# Reading an antibody interface with an Azospirillum cupredoxin-like protein

The target, an EfeO-type cupredoxin-like domain-containing protein from Azospirillum: MSAAASPTLAGDDPSFIIEFNDGTMSPQRLEVPADTRFELRLVNKGRTPAEFESLPLRKEKVLAPESESFMVIKGLDPGEYPFFDDFHPEAPPAVLVAK

The starting antibody Fv: VH: DVQLQESGPSLVKPSQTLSLTCSVTGDSISSGAWSWIRKFPGNRLEYMGYVLTPAFAGYNPSLKSRISITRDTSKNQYYLDLNSVTTEDTATYYCANLQKGYWGQGTLVTVSA VL: DIVLTQSPATLSVTPGNSVSLSCRASQSIGKRLHWYQQKSHESPRLLIKYANFLLSGIPSRFSGSGSGTDFTLSINSVETEDFGMYFCQQRTPSSRTFGGGTKLEIK

Folding the sequences together gives this model.
Amino acid sequence: MSAAASPTLAGDDPSFIIEFNDGTMSPQRLEVPADTRFELRLVNKGRTPAEFESLPLRKEKVLAPESESFMVIKGLDPGEYPFFDDFHPEAPPAVLVAK
Amino acid sequence: DVQLQESGPSLVKPSQTLSLTCSVTGDSISSGAWSWIRKFPGNRLEYMGYVLTPAFAGYNPSLKSRISITRDTSKNQYYLDLNSVTTEDTATYYCANLQKGYWGQGTLVTVSA
Amino acid sequence: DIVLTQSPATLSVTPGNSVSLSCRASQSIGKRLHWYQQKSHESPRLLIKYANFLLSGIPSRFSGSGSGTDFTLSINSVETEDFGMYFCQQRTPSSRTFGGGTKLEIK
């Protein structure tokens, strides 16, 4: 269980972290502010490729082993936005919760 | 707009290496999985493989002994090398990013003496 | 090794009618089934990913359904620009394969 993500003091956008590790994603539920632009930082700590794939967000990012990336998410309506790792299809999906 | 464009020879002799380049504009190849797919006469599509980093690529097992897919992020290009070709390698070759649904227009390569 | 079998091989339809195209996988692939359209002299275009997720810019007359081994692409009220080849594709960690295609043609 990872600590809840916190907004950074640098820049204007809150920042949140999702970690991938060879078929696990943490946290499984990530709370983000609704109607707010934010940065999502994606960290693959594993030795295999990973993917952030969210169909309702229409966002995907493939992550090389032991790499990081980010994406900017423009204001989300309140609700749940599932995501999954298509490189590890047996992994349970996770969810962004905008509120 | 993202565009993918294949380039290379249209005719290759048997036993030679087929080498193709995919030039990508409108997106960076430094992230994502960048693939090669070929279409044989008779409309059969075959996935060949992808490159993810200079140290990580995934290949179709049927081609693994003869295929190499590499990239050069400074040129925003990635490459296919297929060794020891035969006439059975005659196909239209496409570069693609399957996750995003981007495909090049395809280039016909004929393997003939 | 996952084989995708598409049927029928050819489907003739009058514009305005609705059609369904079948793709059957040799083993369960969950919802990891994608649909492409390829018109003459064009590259493939992704229509639907993960069985039923319609991409932006694709007309809403296209829809997909199914999971496991049996998948369907449906076109409600076929338009003249819809004629061409349709391919299904699966992507699992161990393999990525295409079906043999269905040709949609004018009746």
């Amino acid at each position: 269980m990872s600590a809840a993500a916190s907004p950074t003091l640098a820049g204007d956008d809150p920042s949140f972290i999702i970690e991938f590790n060879d078929g696990t994603m943490s946290p499984q539920r990530l709370e983000v502010p609704a109607d707010t632009r934010f940065e999502l930082r994606l960290v693959n700590k594993g030795r295999t490729p990973a993917e952030f794939e969210s169909l309702p967000l229409r966002k995907e990012k493939v992550l090389a082993p032991e790499s990081e990336s980010f994406m900017v998410i423009k204001g989300l309506d309140p609700g749940e936005y599932p995501f999954f790792d298509d490189f590890h299809p047996e992994a349970p999906p996770a969810v962004l919760v905008a509120k | 707009d993202v565009q993918l464009q294949e380039s290379g020879p249209s005719l290759v002799k048997p036993s030679q290496t087929l080498s193709l380049t995919c030039s990508v504009t409108g997106d960076s190849i430094s992230s994502g999985a960048w693939s090669w797919i070929r279409k044989f006469p008779g409309n059969r599509l075959e996935y060949m493989g992808y490159v993810l980093t200079p140290a990580f690529a995934g290949y179709n097992p049927s081609l693994k002994s003869r295929i190499s897919i590499t990239r050069d992020t400074s040129k925003n290009q990635y490459y296919l090398d297929l060794n020891s070709v035969t006439t059975e390698d005659t196909a239209t070759y496409y570069c693609a990013n399957l996750q995003k649904g981007y495909w090049g227009q395809g280039t016909l390569v004929t393997v003939s003496a | 090794d996952i084989v995708l079998t598409q049927s029928p091989a050819t489907l003739s339809v009058t514009p305005g009618n609705s059609v369904s195209l079948s793709c059957r996988a040799s083993q369960s692939i969950g919802k990891r089934l994608h649909w492409y359209q390829q018109k003459s002299h064009e590259s493939p275009r992704l229509l639907i990913k993960y069985a039923n997720f319609l991409l932006s810019g694709i007309p809403s007359r296209f829809s997909g359904s199914g999971s496991g081994t049996d998948f369907t692409l449906s076109i409600n009220s076929v338009e003249t620009e819809d004629f061409g080849m349709y391919f299904c594709q699966q992507r699992t960690p161990s393999s990525r394969t295409f079906g043999g295609g269905t040709k949609l043609e004018i009746k």

Antibody residues are marked heavy or light, and unmarked residues belong to the target. Numbering runs sequentially along each chain.

The site mixes nonpolar residues (P49, L55, V62, P65, F84, F87) with charged ones (E53, R58, E60, K61, D86). The heavy chain starts against P49, V62, A64 and P65, while the light chain covers E53, L55, R58, F84, D86 and P89. All structures and changes in binding here come from computation, not measurement.

## Heavy L52W and light R96I

Q: What happens when heavy L52W accompanies light R96I?

A: Predicted binding is far weaker than at the start. Heavy L52 rests on P49 and A64, and light R96 grazes F87, but the variant cannot be placed reliably. Tryptophan may be too bulky here, though neither mutation is tested alone.

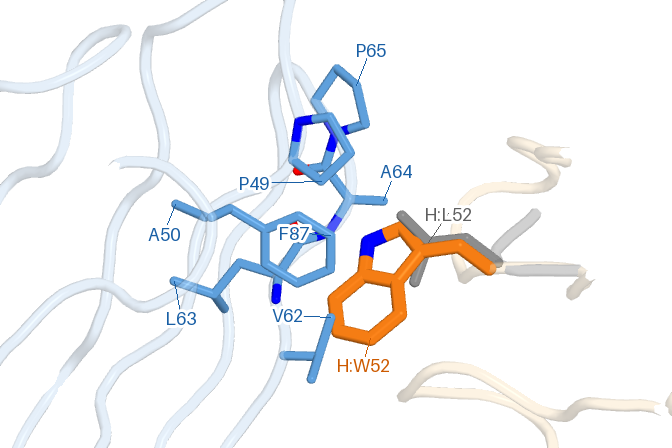
Heavy L52W is overlaid on the earlier pose near P49 and A64, with the old side chain gray, the new one orange and target residues blue. Throughout, dashed lines are the polar contacts of just the one model drawn; the text follows the consensus of the predictions, so the two can differ.

## Light Y50N and F53I

Q: How do light Y50N and F53I, which remove two rings, fare?

A: The modelled interface deteriorates sharply, leaving no dependable pose. Originally, light Y50 lies against E53, L55, F84 and D86 and hydrogen-bonds to D86, while light F53 covers L55 and R58. Smaller side chains probably cannot span that surface.

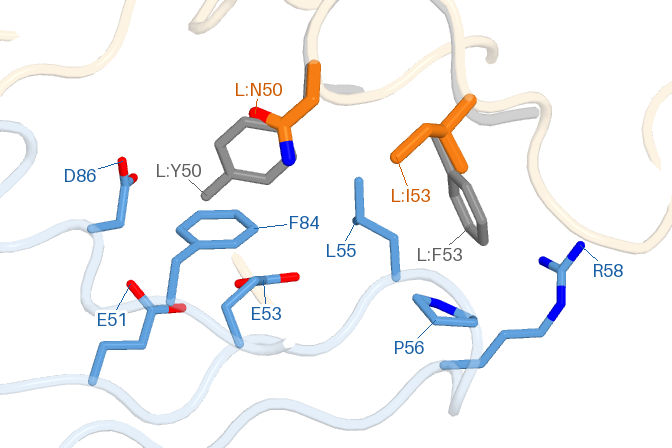
Light Y50N and F53I are overlaid on the earlier pose beside L55, R58, F84 and D86.

## Heavy Y50L and light F53Y

Q: What about heavy Y50L with light F53Y?

A: This variant is predicted to bind far more weakly. Heavy Y50 only brushes P49 and F87, and light F53 merely gains a hydroxyl beside L55 and R58, yet the pose becomes uncertain. The contacts do not explain so large a loss.

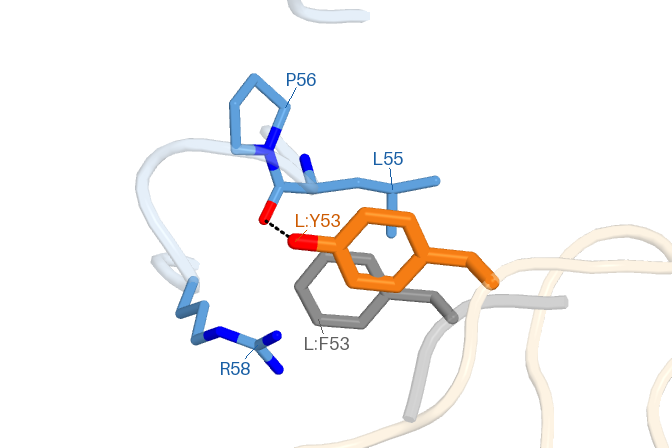
Light F53Y is shown with L55, P56 and R58.

## Heavy G32L and light Y50N

Q: What does light Y50N do alongside heavy G32L?

A: Again predicted binding falls steeply, with no trustworthy pose. Heavy G32 scarcely reaches V62, whereas light Y50 has broad contacts to lose. Light Y50N is the shared suspect in two large losses, although replacing glycine could also strain the heavy loop.

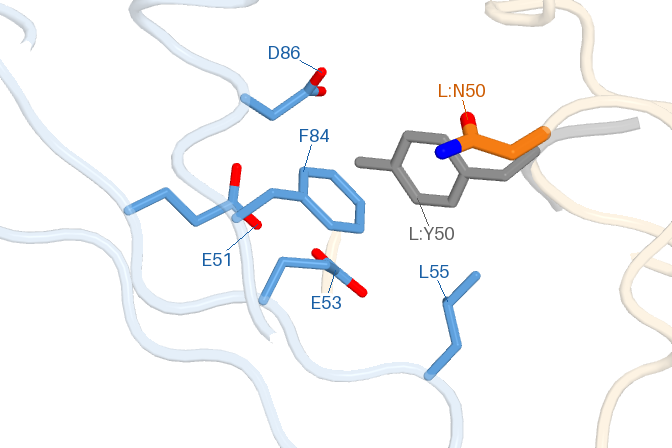
Light Y50N is overlaid on the earlier pose among E53, L55, F84 and D86.

## Heavy F56T and light L55E

Q: Where do heavy F56T and light L55E take the starting design?

A: The modelled interface improves, making this the running best. Heavy T56 meets P49 and P65 as phenylalanine does, and light E55, like leucine, only skims R58. Glutamate may complement that arginine's charge, but these unchanged contacts leave the gain unexplained.

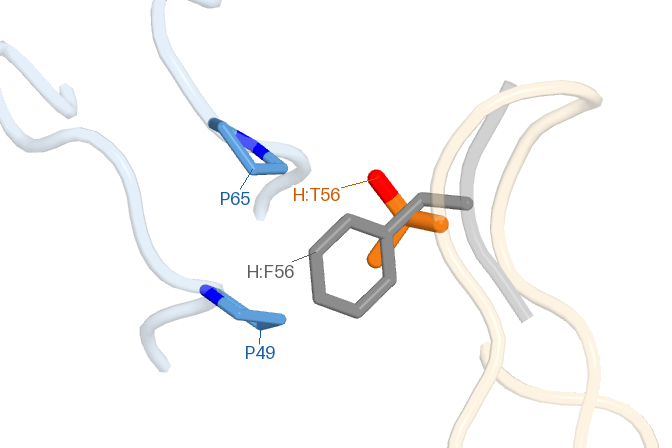
Heavy F56T is shown beside P49 and P65.

## Heavy K100L and light T92S

Q: What follows from heavy K100L and light T92S?

A: Predicted binding stays about level, and neither mutation is kept. Heavy position 100 grazes E60 as either residue, and light position 92 makes no lasting contact, so there seems little to gain or lose.

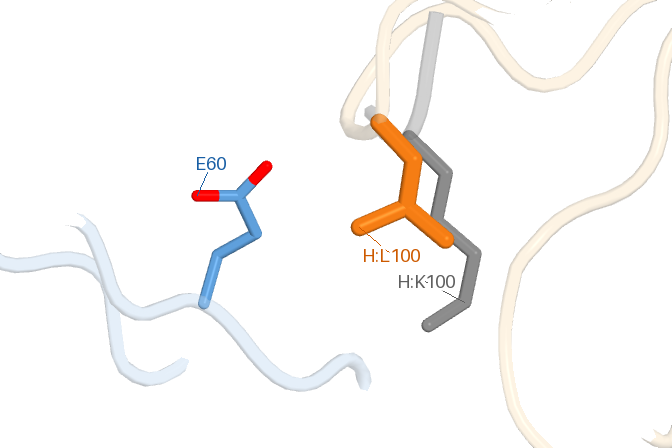
Heavy K100L is shown near E60.

## Light R32Y and Y50I

Q: How does the interface respond to light R32Y and Y50I?

A: It deteriorates in the model. Light position 32 trades a D86 salt bridge and P89 packing for contact with F84. Light I50 retains L55 and F84 but lacks the tyrosine's hydrogen bonds, which in the running best reach E53 and D86. New salt bridges, heavy K100 to E60 and light R91 to D86, apparently do not compensate.

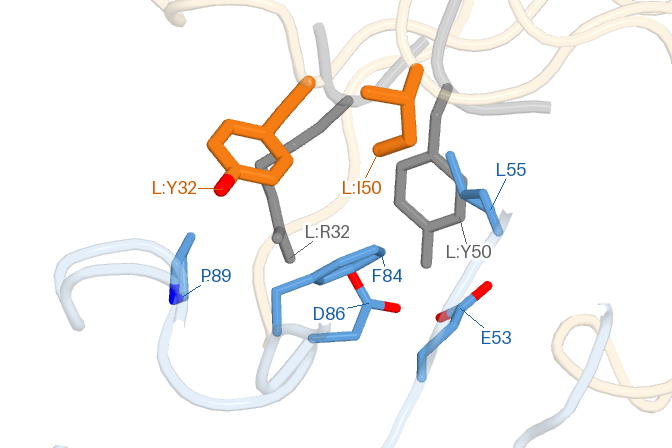
Light Y50I and R32Y are shown with E53, L55, F84, D86 and P89.

## Heavy G32R and light R96S

Q: What if heavy G32R adds one arginine while light R96S removes another?

A: Computed binding hardly moves, so the running best stands. Heavy position 32 goes from grazing V62 to a salt bridge with E60, which heavy K100 also engages. Light position 96 loses its faint touch on F87. Salt bridges may barely repay the cost of stripping water from their charges.

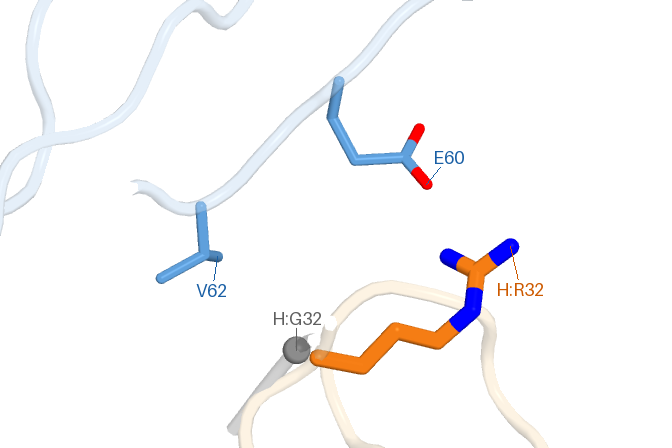
Heavy G32R is shown with E60 and V62.

## Light Y50W and R96I

Q: What comes of a larger ring, light Y50W, paired with light R96I?

A: The pair is predicted to bind more weakly. Light W50 covers L55 and F84 without hydrogen-bonding to E53 or D86, and light I96 no longer brushes F87. Light R91 replaces light R32 as the salt-bridge partner of D86, heavy K100 gains E60, and light F53 gains P56. Even so, ring area seems a poor substitute for tyrosine's hydroxyl.

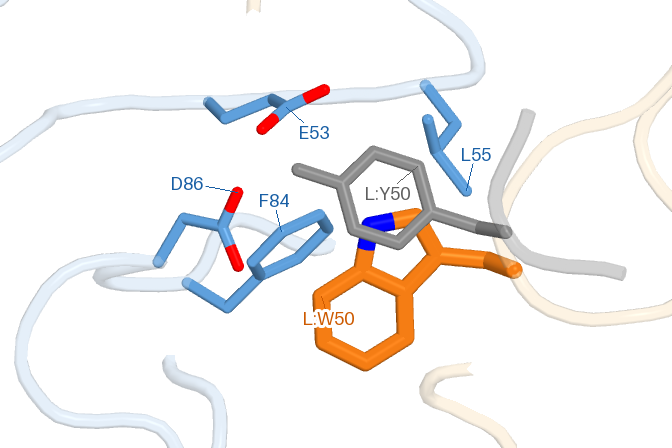
Light Y50W is shown among E53, L55, F84 and D86.

## Heavy L52P and light R96Y

Q: How do heavy L52P and light R96Y compare with the running best?

A: Predicted binding is much weaker, and no reliable pose emerges. Heavy L52 nestles against P49, V62 and A64, and proline could both remove that packing and distort the loop. Tyrosine might also crowd F87, which light R96 only skims.

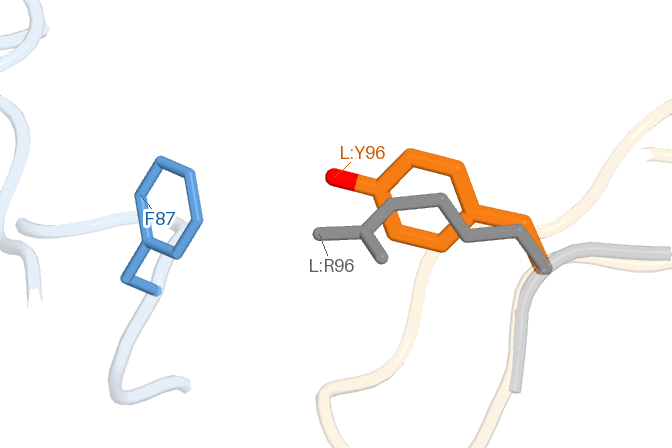
Light R96Y is overlaid on the earlier pose next to F87.

## Heavy S31E and A33L

Q: What do the longer side chains of heavy S31E and A33L bring?

A: This variant is predicted to bind more tightly and becomes the running best. Neither original residue holds a contact. Now heavy E31 forms a salt bridge with K61 and a hydrogen bond with S69, while heavy L33 settles against nonpolar V62 and F87. Both suit their surroundings, and either or both may supply the gain.

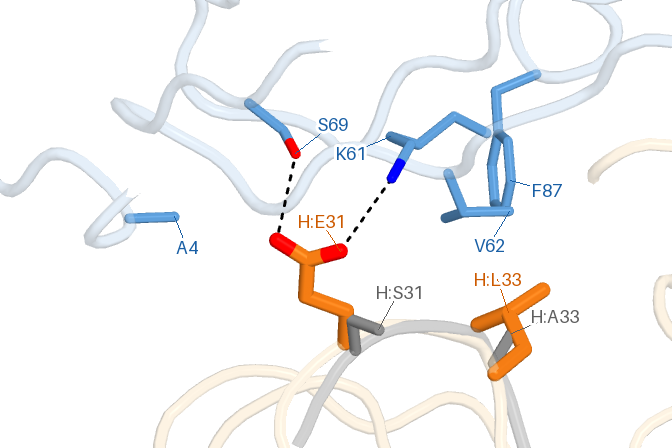
Heavy S31E and A33L are shown with K61, V62, S69 and F87.

## Light Y50L and L54I

Q: What is the effect of light Y50L with light L54I?

A: The modelled interface deteriorates. Light L50 keeps L55 and F84 but gives up E53 and D86, and light I54 loses a backbone hydrogen bond to R58, perhaps because its branching shifts the loop. Hydrogen bonds from heavy E31 to S69 and from light R32 to the D86 backbone also disappear.

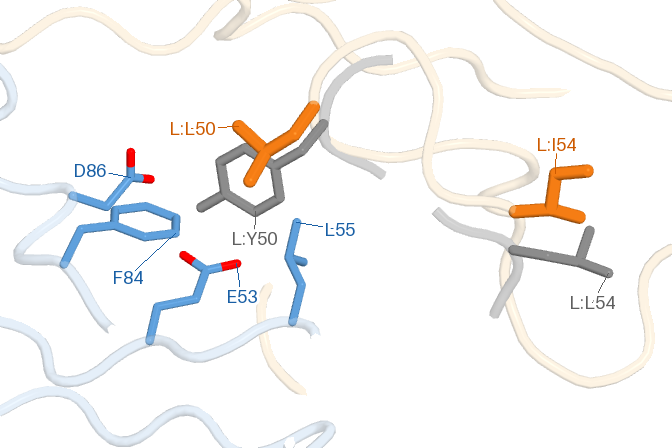
Light Y50L and L54I are shown with E53, L55, F84 and D86.

## Heavy L33D and light P93R

Q: How are the new charges of heavy L33D and light P93R received?

A: Weaker binding is predicted. Heavy D33 still meets V62 but loses F87. Light position 93 exchanges packing against F87 and P89 for a salt bridge with E90. Although heavy Y50 picks up F87, charges probably suit this nonpolar patch poorly.

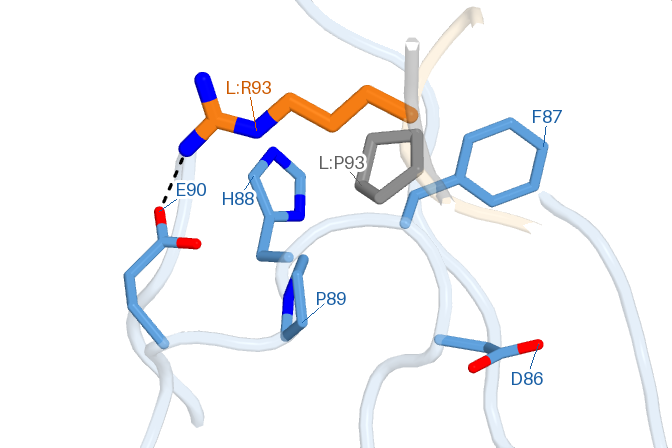
Light P93R is shown near F87, P89 and E90.

## Heavy E31M and light R32H

Q: What changes with heavy E31M and light R32H?

A: The modelled interface deteriorates greatly. Heavy M31 loses the K61 salt bridge and merely brushes S69. Light H32 keeps P89 and a hydrogen bond to D86, and adds F84, but forms no salt bridge. Losing both charge pairs plausibly explains the drop.

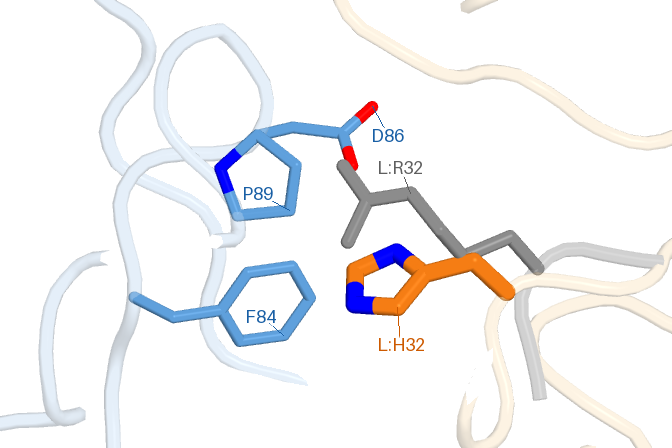
Light R32H is shown with F84, D86 and P89.

## Heavy T56W and light R96W

Q: What do two tryptophans, heavy T56W and light R96W, do?

A: Predicted binding tightens, and both enter the running best. Heavy T56 by now touches only P65, whereas tryptophan spreads across T48, P49 and P65. Light position 96 goes from grazing F87 to no lasting contact. Aromatic rings stack well on prolines, which points to heavy W56, though its effect is not isolated.

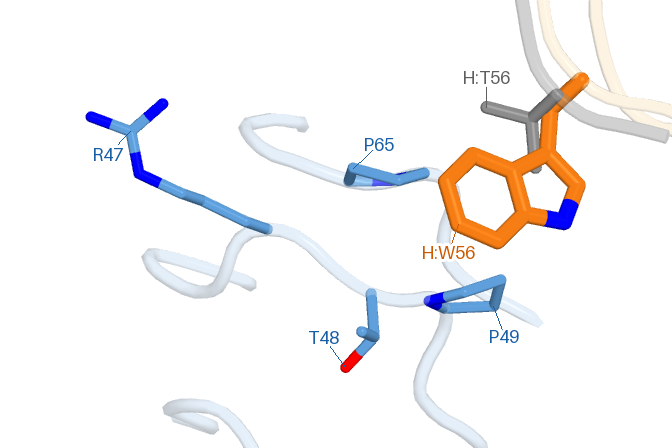
Heavy T56W is shown beside R47, T48, P49 and P65.

## The resulting design and what the target wants

The overall best carries heavy S31E, A33L and F56W with light L55E and R96W. It has a confidently modelled interface and is predicted to bind far more tightly than the start.

Its sequence: VH: DVQLQESGPSLVKPSQTLSLTCSVTGDSISEGLWSWIRKFPGNRLEYMGYVLTPAWAGYNPSLKSRISITRDTSKNQYYLDLNSVTTEDTATYYCANLQKGYWGQGTLVTVSA VL: DIVLTQSPATLSVTPGNSVSLSCRASQSIGKRLHWYQQKSHESPRLLIKYANFLESGIPSRFSGSGSGTDFTLSINSVETEDFGMYFCQQRTPSSWTFGGGTKLEIK

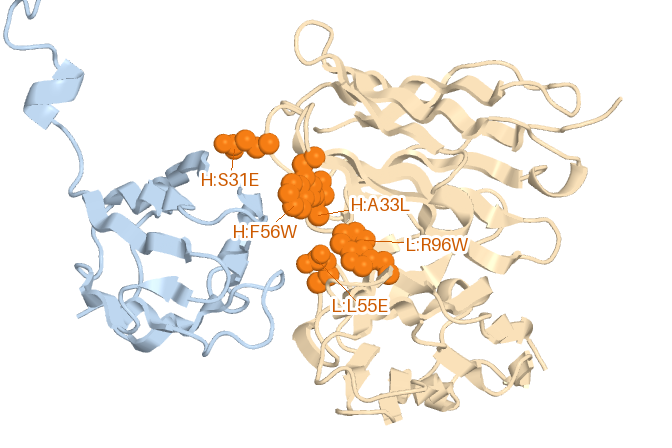
The whole final complex shows the target in pale blue, the antibody in pale orange and side chains that differ from the start as orange spheres.

On the light chain, the predictions favor tyrosine at position 50, combining packing on L55 and F84 with a hydrogen bond to D86. Every variant replacing it fares worse. They also favor light R32 opposite D86, with light F53 on L55 and R58, and light P93 on P89. Light K49 pairs with E53 but is never varied.

On the heavy chain, they favor an acid at 31 for K61, leucines at 33 and 52 around V62, and a broad ring at 56 over P49 and P65.

Because mutations come in pairs, these preferences remain inferences. The predictions argue against putting charges on the V62 and F87 patch, placing tryptophan or proline at heavy 52, or expecting an extra salt bridge with E60 or E90 to be enough by itself.